# Nanobody mutations against a helix-and-loop site on an ester cyclase

The site on this ester cyclase from Pseudomonadota posed a problem of mixed chemistry. Charged and amide side chains shared a helical surface with small nonpolar ones, and loops lay alongside. A binder had to cover the nonpolar patches without leaving buried polar groups short of partners. All structures were computed models of the complex, and all binding outcomes were predictions drawn from them rather than measurements.

Target sequence: MFKKPLLVFIIGLALSAGCSQDLAEVNKQTVRQMIAAINERDFEALDRLVAADVHRYSAATPGVTVENLEQFKAYLRQDLAAVPDASQEIKHLLGEDDLVAVHARYRGTQKGHFGPFPPTDKPLDIPFIAVLRLEQGKIAEMWVEWDNLNALTQLGHSPR

Starting nanobody (VHH) sequence: QVQLQESGGGLVQAGGSLRLSCAASGRTFSSYHMGWFRQAPGKEREFVATVSSSGGRTVYADFVKGRFTLSRDNAKNMVYLQMNSLKPEDTAVYYCGANVPIGDDPIYVFADYWGQGTQVTVSS

Predicted starting complex, target first:
Amino acid sequence: MFKKPLLVFIIGLALSAGCSQDLAEVNKQTVRQMIAAINERDFEALDRLVAADVHRYSAATPGVTVENLEQFKAYLRQDLAAVPDASQEIKHLLGEDDLVAVHARYRGTQKGHFGPFPPTDKPLDIPFIAVLRLEQGKIAEMWVEWDNLNALTQLGHSPR
Amino acid sequence: QVQLQESGGGLVQAGGSLRLSCAASGRTFSSYHMGWFRQAPGKEREFVATVSSSGGRTVYADFVKGRFTLSRDNAKNMVYLQMNSLKPEDTAVYYCGANVPIGDDPIYVFADYWGQGTQVTVSS
Repeated sequence: MFKKPLLVFIIGLALSAGCSQDLAEVNKQTVRQMIAAINERDFEALDRLVAADVHRYSAATPGVTVENLEQFKAYLRQDLAAVPDASQEIKHLLGEDDLVAVHARYRGTQKGHFGPFPPTDKPLDIPFIAVLRLEQGKIAEMWVEWDNLNALTQLGHSPR
Repeated sequence: QVQLQESGGGLVQAGGSLRLSCAASGRTFSSYHMGWFRQAPGKEREFVATVSSSGGRTVYADFVKGRFTLSRDNAKNMVYLQMNSLKPEDTAVYYCGANVPIGDDPIYVFADYWGQGTQVTVSS
């Protein structure tokens, strides 16, 4: 009976387990590369890292719509107009299946309007949390949250 | 992607008027917030006026309210800045700008796409 050798069965099981661990590590690296590209202002690099139909969700940015890569880049340009020296530092990075979780530190100086809030020249130093879902090697969805009361207080925009 | 070309700049005496035009080419003019910015020598570029993609929202800088009128014609892919009661301090290169909408409010601190600029000089 030559139809199902034991060797083929063993190979099939091993590959399935290894692919799941390898996927999470590849996905974590893609997120590292996206954050590095943002820090370097290399928005052309986002074409290979982020899905064309990417969606970004955040309660911290009410009224902001990001449903494609063009809008994601526009969002990033608006952030840089407010905080031209912005930098993001990853503190923790966790991967499981198609999800990556990020705990990061955002720092910069408010030189432009931060939404309706006029420039202050004050430093901003806030943690944020994000969960990103990858699909076919590209970031397809992200949920990004931070404390706006803390941010506005640091900038002197929330006196109470 | 959009390409923008300004026209209508020139030399005018204080108290005079100019109308700046911005012709947009490429796709999706009606999909952008549109606006005007200016830069005087040795100064930072500053917001003048913006209008939402739908034309329903217009924002003016405080220094130009009541003197300038921004309008858009989506059928002709044109944006206009009517500038009245011009002052010497209005002397600058005026840039047409377009922003990708990520909300209902027009963007008034920068543009995603810029024109080449047109010089406006107001003599005293």

Residues were numbered sequentially along each chain, not by an antibody scheme. The starting binder engaged the target through CDR3, where every mutation below lay. Its V100, P101 and I102 gathered around target Q71, and I102 also formed a backbone hydrogen bond with target T65. Binder I107 and F110 met target Q78, and V109 met target H113. Binder D112 formed a salt bridge with target R77, and Y113 hydrogen-bonded to target E70.

## 1. D105Y

With D105Y, the binder was predicted to bind the target less readily. Binder D105 had made no lasting contact, and the tyrosine variant could not be placed reliably on the target, so contacts did not explain the loss. The starting design remained the running best.

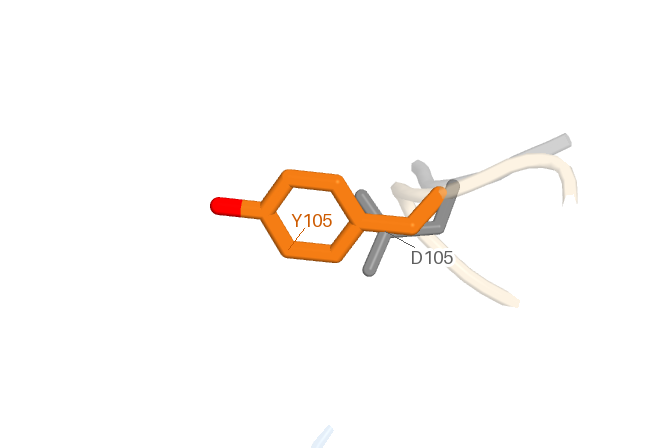
D105Y is shown with no target residue near enough to draw; in all close-ups the old side chain is gray, the new one orange and target residues blue. The close-ups each come from a single predicted structure, whose polar contacts are dashed; the text follows the consensus of the predictions, so the two can differ.

## 2. D105Y+I107N+V109N

Relative to the running best, D105Y+I107N+V109N made a better predicted binder. Binder Y105 lay against target V64, and N107 kept the isoleucine's contact with target Q78. Where V109 had met only target H113, N109 also reached A81 and G112 and hydrogen-bonded to the H113 backbone. Binder Y108 gained contact with target G115 and P116, while the D112 salt bridge was lost.

An amide can pair with exposed loop backbone as valine cannot, which may have helped. Since D105Y alone had been unfavorable, the gain probably depended on one or both asparagines. All three mutations were carried forward.

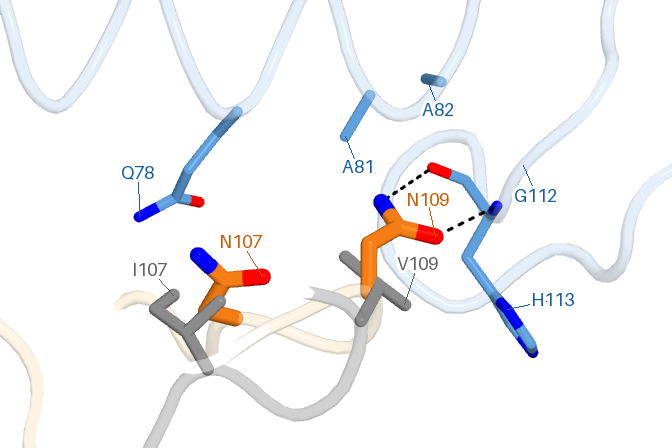
V109N and I107N are shown with target Q78, A81, A82, G112 and H113.

## 3. I102N+G103Y

I102N+G103Y greatly weakened predicted affinity, and the variant found no dependable binding position. Binder I102 had nestled among target V64, Q71, Y75 and Q78, while G103 only grazed G63 and T65. Asparagine may have covered that patch poorly, or tyrosine may have restricted a backbone that needed glycine's freedom. Neither mutation was kept.

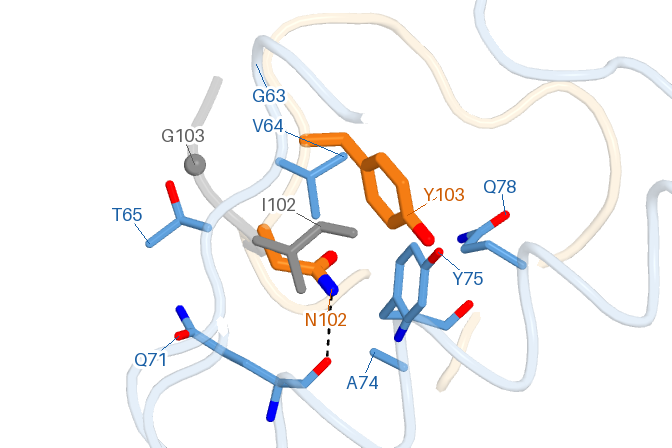
I102N and G103Y are shown with target G63, V64, T65, Q71, Y75 and Q78.

## 4. D104Q+N107T+N109H

The D104Q+N107T+N109H variant was expected to bind more weakly than the running best. Binder Q104 merely brushed target G63, losing the backbone hydrogen bond that D104 had made there. Binder T107 hydrogen-bonded to target Q78. H109 still touched and hydrogen-bonded to target H113 but no longer reached A81 or G112, and binder Y108 lost its contacts with that loop. Weaker attachment to the target's loops plausibly outweighed the new bond, and the set was discarded.

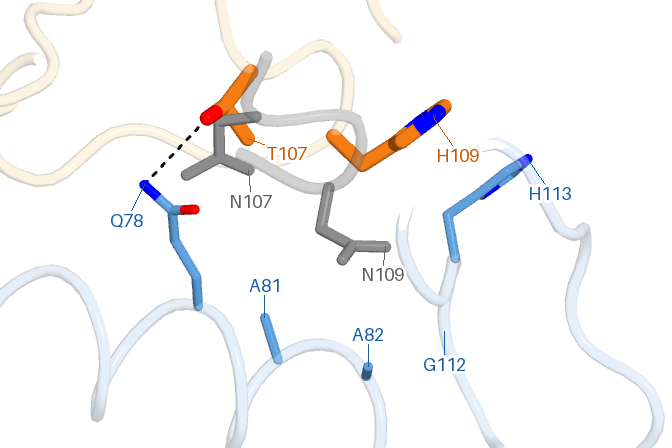
N109H and N107T are shown with target Q78, A81, A82, G112 and H113.

## 5. V100N+I102F+P106T

For the V100N+I102F+P106T variant, predicted affinity fell sharply, and the modeled placement was unreliable. Binder V100 had rested on target E70 and A74, I102 had filled the neighboring patch, and P106 had only skimmed target Q78. Added polarity at 100, bulk at 102 or the loss of proline's rigidity could each have contributed. The running best stood.

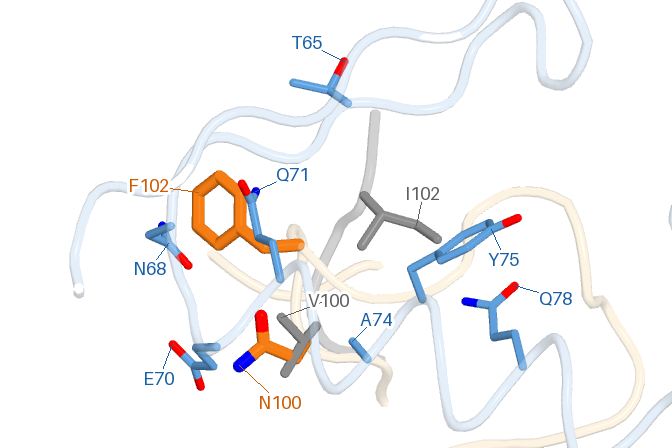
I102F and V100N, laid onto the earlier design's pose, are shown with target T65, E70, Q71, A74, Y75 and Q78.

## 6. P101Y

Carrying P101Y, the binder was predicted to engage the target less readily. Tyrosine preserved the backbone hydrogen bond to target Q71 but added no contact of its own. Elsewhere, binder Y108 lost target G115 and P116, although Y105 reached P116, I102 reached A74 and Y113 bonded to E70. These shifts suggested that proline had helped set the shape of CDR3, and it was retained.

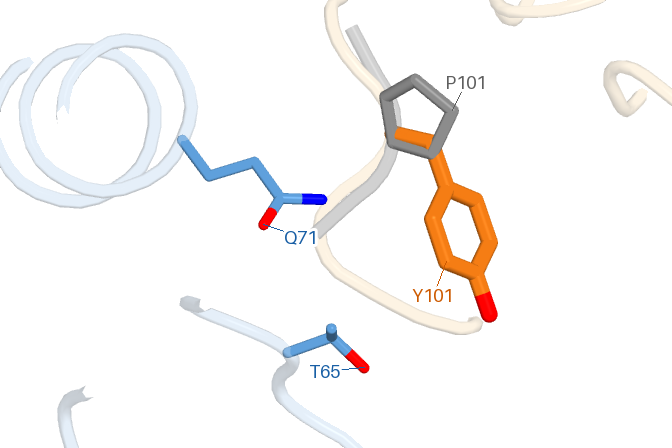
P101Y is shown with target T65 and Q71.

## 7. G103N+N107H+F110Y

Compared with the running best, G103N+N107H+F110Y gave a poorer predicted binder. Binder N103 met target V64, and H107 contacted target H113 in place of Q78. Y110 kept the phenylalanine's contacts with target R77, Q78 and A81, and added hydrogen bonds to the backbone of A74 and Q78. Binder Y108 again lost G115 and P116.

Helical backbone groups are usually already paired, so the new bonds may have added little, though no mutation was isolated. None was carried forward.

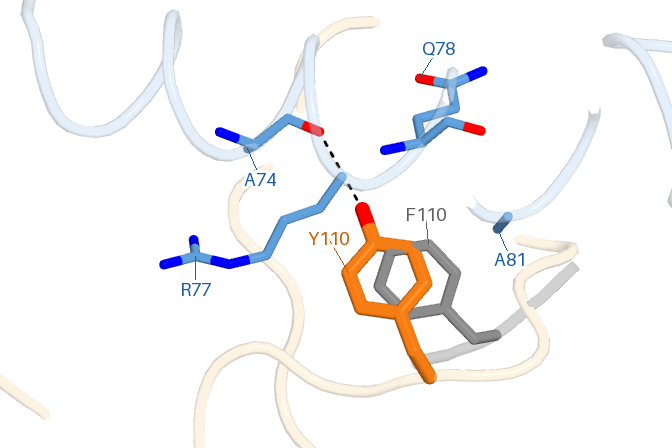
F110Y is shown with target A74, R77, Q78 and A81.

## 8. I102Y

I102Y weakened predicted affinity. Tyrosine kept the backbone bond to target T65 and the contacts with V64, Y75 and Q78, but exchanged Q71 for A74. New contacts from binder Y105 to target P116 and from N107 to Q78 did not compensate. The patch appeared to suit a compact aliphatic group better than a large, flat ring, and isoleucine stayed.

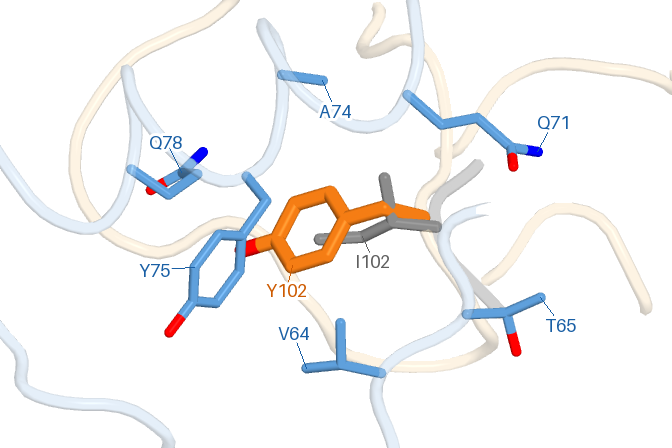
I102Y is shown with target V64, T65, Q71, A74, Y75 and Q78.

## 9. P106S+Y108R

The P106S+Y108R variant was expected to bind far more weakly than the running best, and no credible arrangement of the complex emerged. Binder P106 had scarcely met target Q78, whereas Y108 had lain along target H113, G115 and P116. The pair removed both a backbone constraint and an aromatic contact, and this design could not separate their effects. It was set aside.

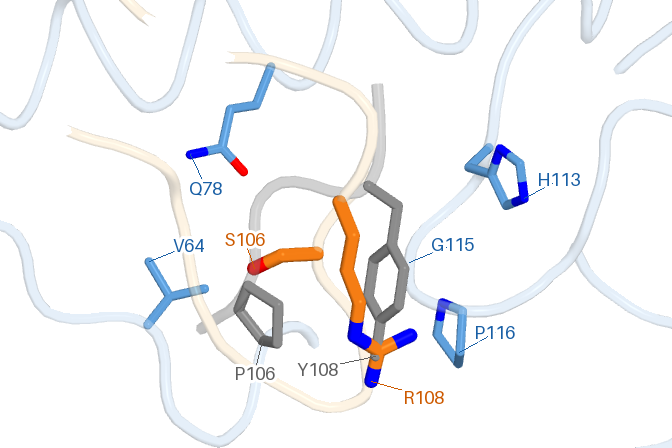
Y108R and P106S, laid onto the earlier design's pose, are shown with target V64, Q78, H113, G115 and P116.

## 10. V100I

For the V100I variant, predicted affinity rose relative to the running best. Isoleucine contacted target E70 and A74, as valine had, and binder Y105 gained contact with target Q78. The extra carbon may have covered A74 and the aliphatic stem of E70 more fully while preserving valine's branching near the backbone. V100I was carried forward.

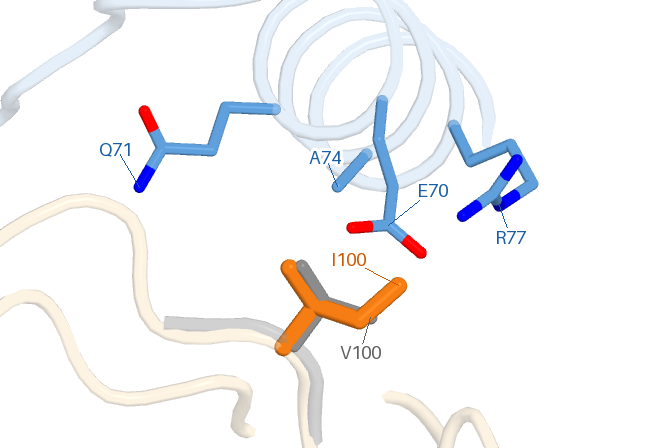
V100I is shown with target E70, Q71, A74 and R77.

## 11. N99Q+F110T

With N99Q+F110T, the binder was predicted to bind more readily. Neither residue at binder position 99 made lasting target contact. T110 kept target Q78 and A81 but gave up the phenylalanine's contact with R77. Binder I100 gained target Q71 and N107 hydrogen-bonded to Q78, while Y105 lost V64 and Q78, and Y108 lost G115.

A smaller residue at 110 may have let CDR3 settle more favorably on the helix, but an indirect effect of Q99 was also possible. Both mutations entered the running best.

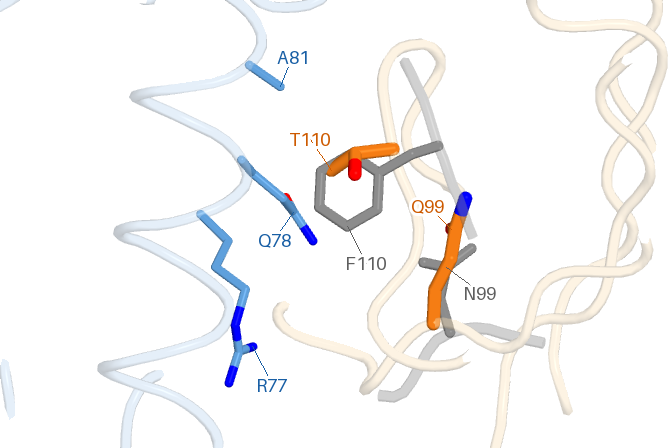
F110T and N99Q are shown with target R77, Q78 and A81.

## 12. I102K+N107T

Relative to the running best, I102K+N107T made a far poorer predicted binder, with no trustworthy placement. Binder I102 had contacted target Q71, Y75 and Q78, and N107 had hydrogen-bonded to Q78. Threonine at 107 had formed such a bond in design 4, so a charge forced into the patch at 102 was the likelier cause, though unproven. Both were dropped.

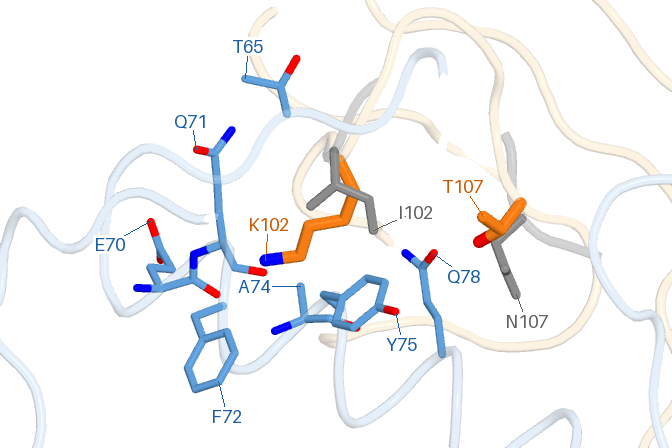
I102K and N107T, laid onto the earlier design's pose, are shown with target T65, Q71, A74, Y75 and Q78.

## 13. I102V

I102V left predicted affinity about as it was. Valine maintained the backbone bond to target T65 and the contacts with Q71 and Y75, losing only Q78. A branched aliphatic group therefore seemed sufficient, even when slightly shorter. The running best kept isoleucine.

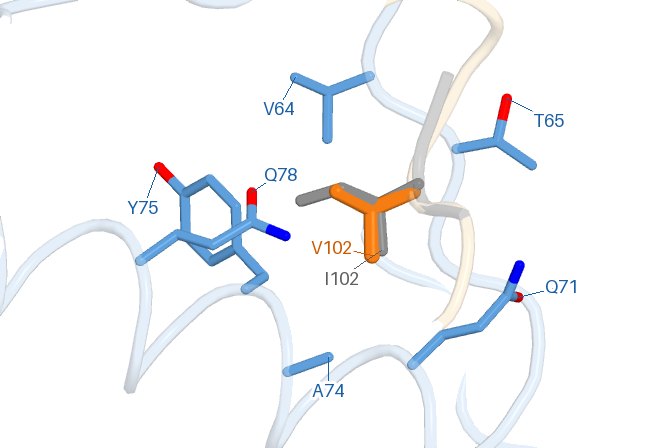
I102V is shown with target V64, T65, Q71, A74, Y75 and Q78.

## 14. I100L+Y113R

The I100L+Y113R variant was expected to bind much more weakly than the running best. Leucine met the same target residues as isoleucine: E70, Q71 and A74. Binder Y113 had lightly touched E70, but R113 made no persistent contact, and the salt bridge from binder R27 in CDR1 to E70 disappeared. That loss and leucine's different branching were both possible causes. Neither mutation was kept.

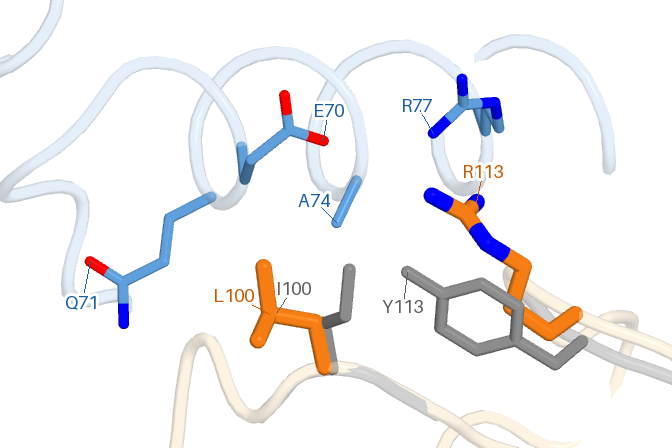
I100L and Y113R are shown with target E70, Q71, A74 and R77.

## 15. Y108R

For the Y108R variant, predicted affinity rose. Binder Y108 had by then contacted only target H113, and arginine did the same, so contacts did not explain the gain. The contrast with design 9 pointed to P106S as the liability there, although the surrounding sequence had also changed. Y108R was carried forward.

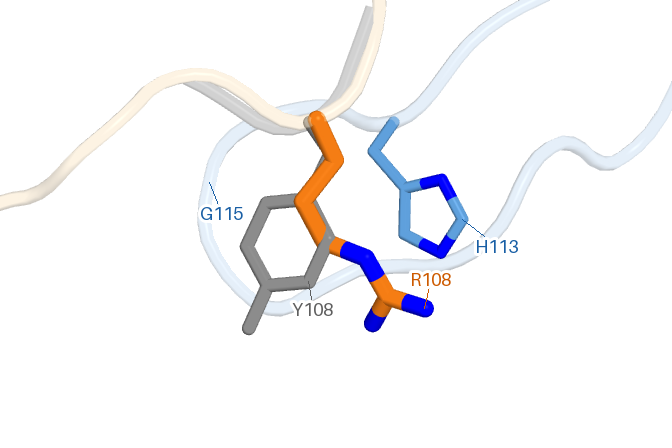
Y108R is shown with target H113 and G115.

Design 15 was the best overall. It carried N99Q+V100I+D105Y+I107N+Y108R+V109N+F110T, had a confidently modeled interface, and was predicted to bind far better than the starting nanobody.

Final sequence: QVQLQESGGGLVQAGGSLRLSCAASGRTFSSYHMGWFRQAPGKEREFVATVSSSGGRTVYADFVKGRFTLSRDNAKNMVYLQMNSLKPEDTAVYYCGAQIPIGDYPNRNTADYWGQGTQVTVSS

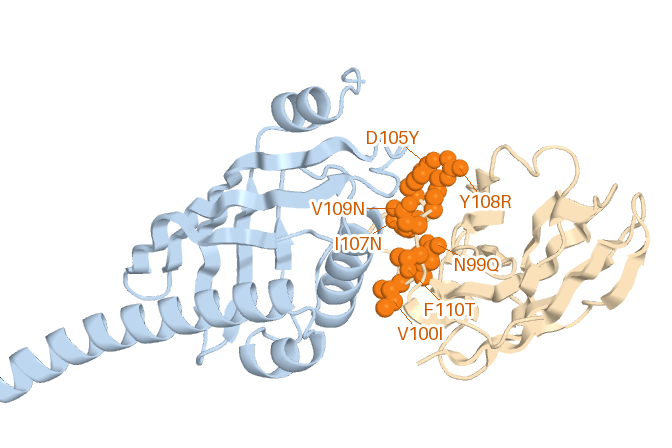
The whole final complex is shown with the target in pale blue, the binder in pale orange and side chains that differ from the start as orange spheres.

## What the predictions favored at this site

The predictions favored branched aliphatic side chains at binder positions 100 and 102. Isoleucine did best at 100, against target E70, Q71 and A74, while isoleucine or valine served at 102, beside Q71 and Y75. Backbone hydrogen bonds from binder P101 to target Q71 and from I102 to T65 accompanied this core.

Further along CDR3, small polar residues were favored, though only in combinations: N107 bonding to target Q78, N109 bonding to the target H113 backbone, and T110 against Q78 and A81. Arginine was preferred to tyrosine at 108, beside target H113, in the final background. Salt bridges from binder R27 to target E70 and from D112 to R77 completed the interface.

The predictions argued against tyrosine at 101 or 102. Less certainly, because other mutations came with them, they disfavored polar, charged or phenylalanine replacements at 102, asparagine or leucine at 100, and changes to binder G103, D104, P106 or Y113. Extra hydrogen bonds alone did not ensure better predicted binding.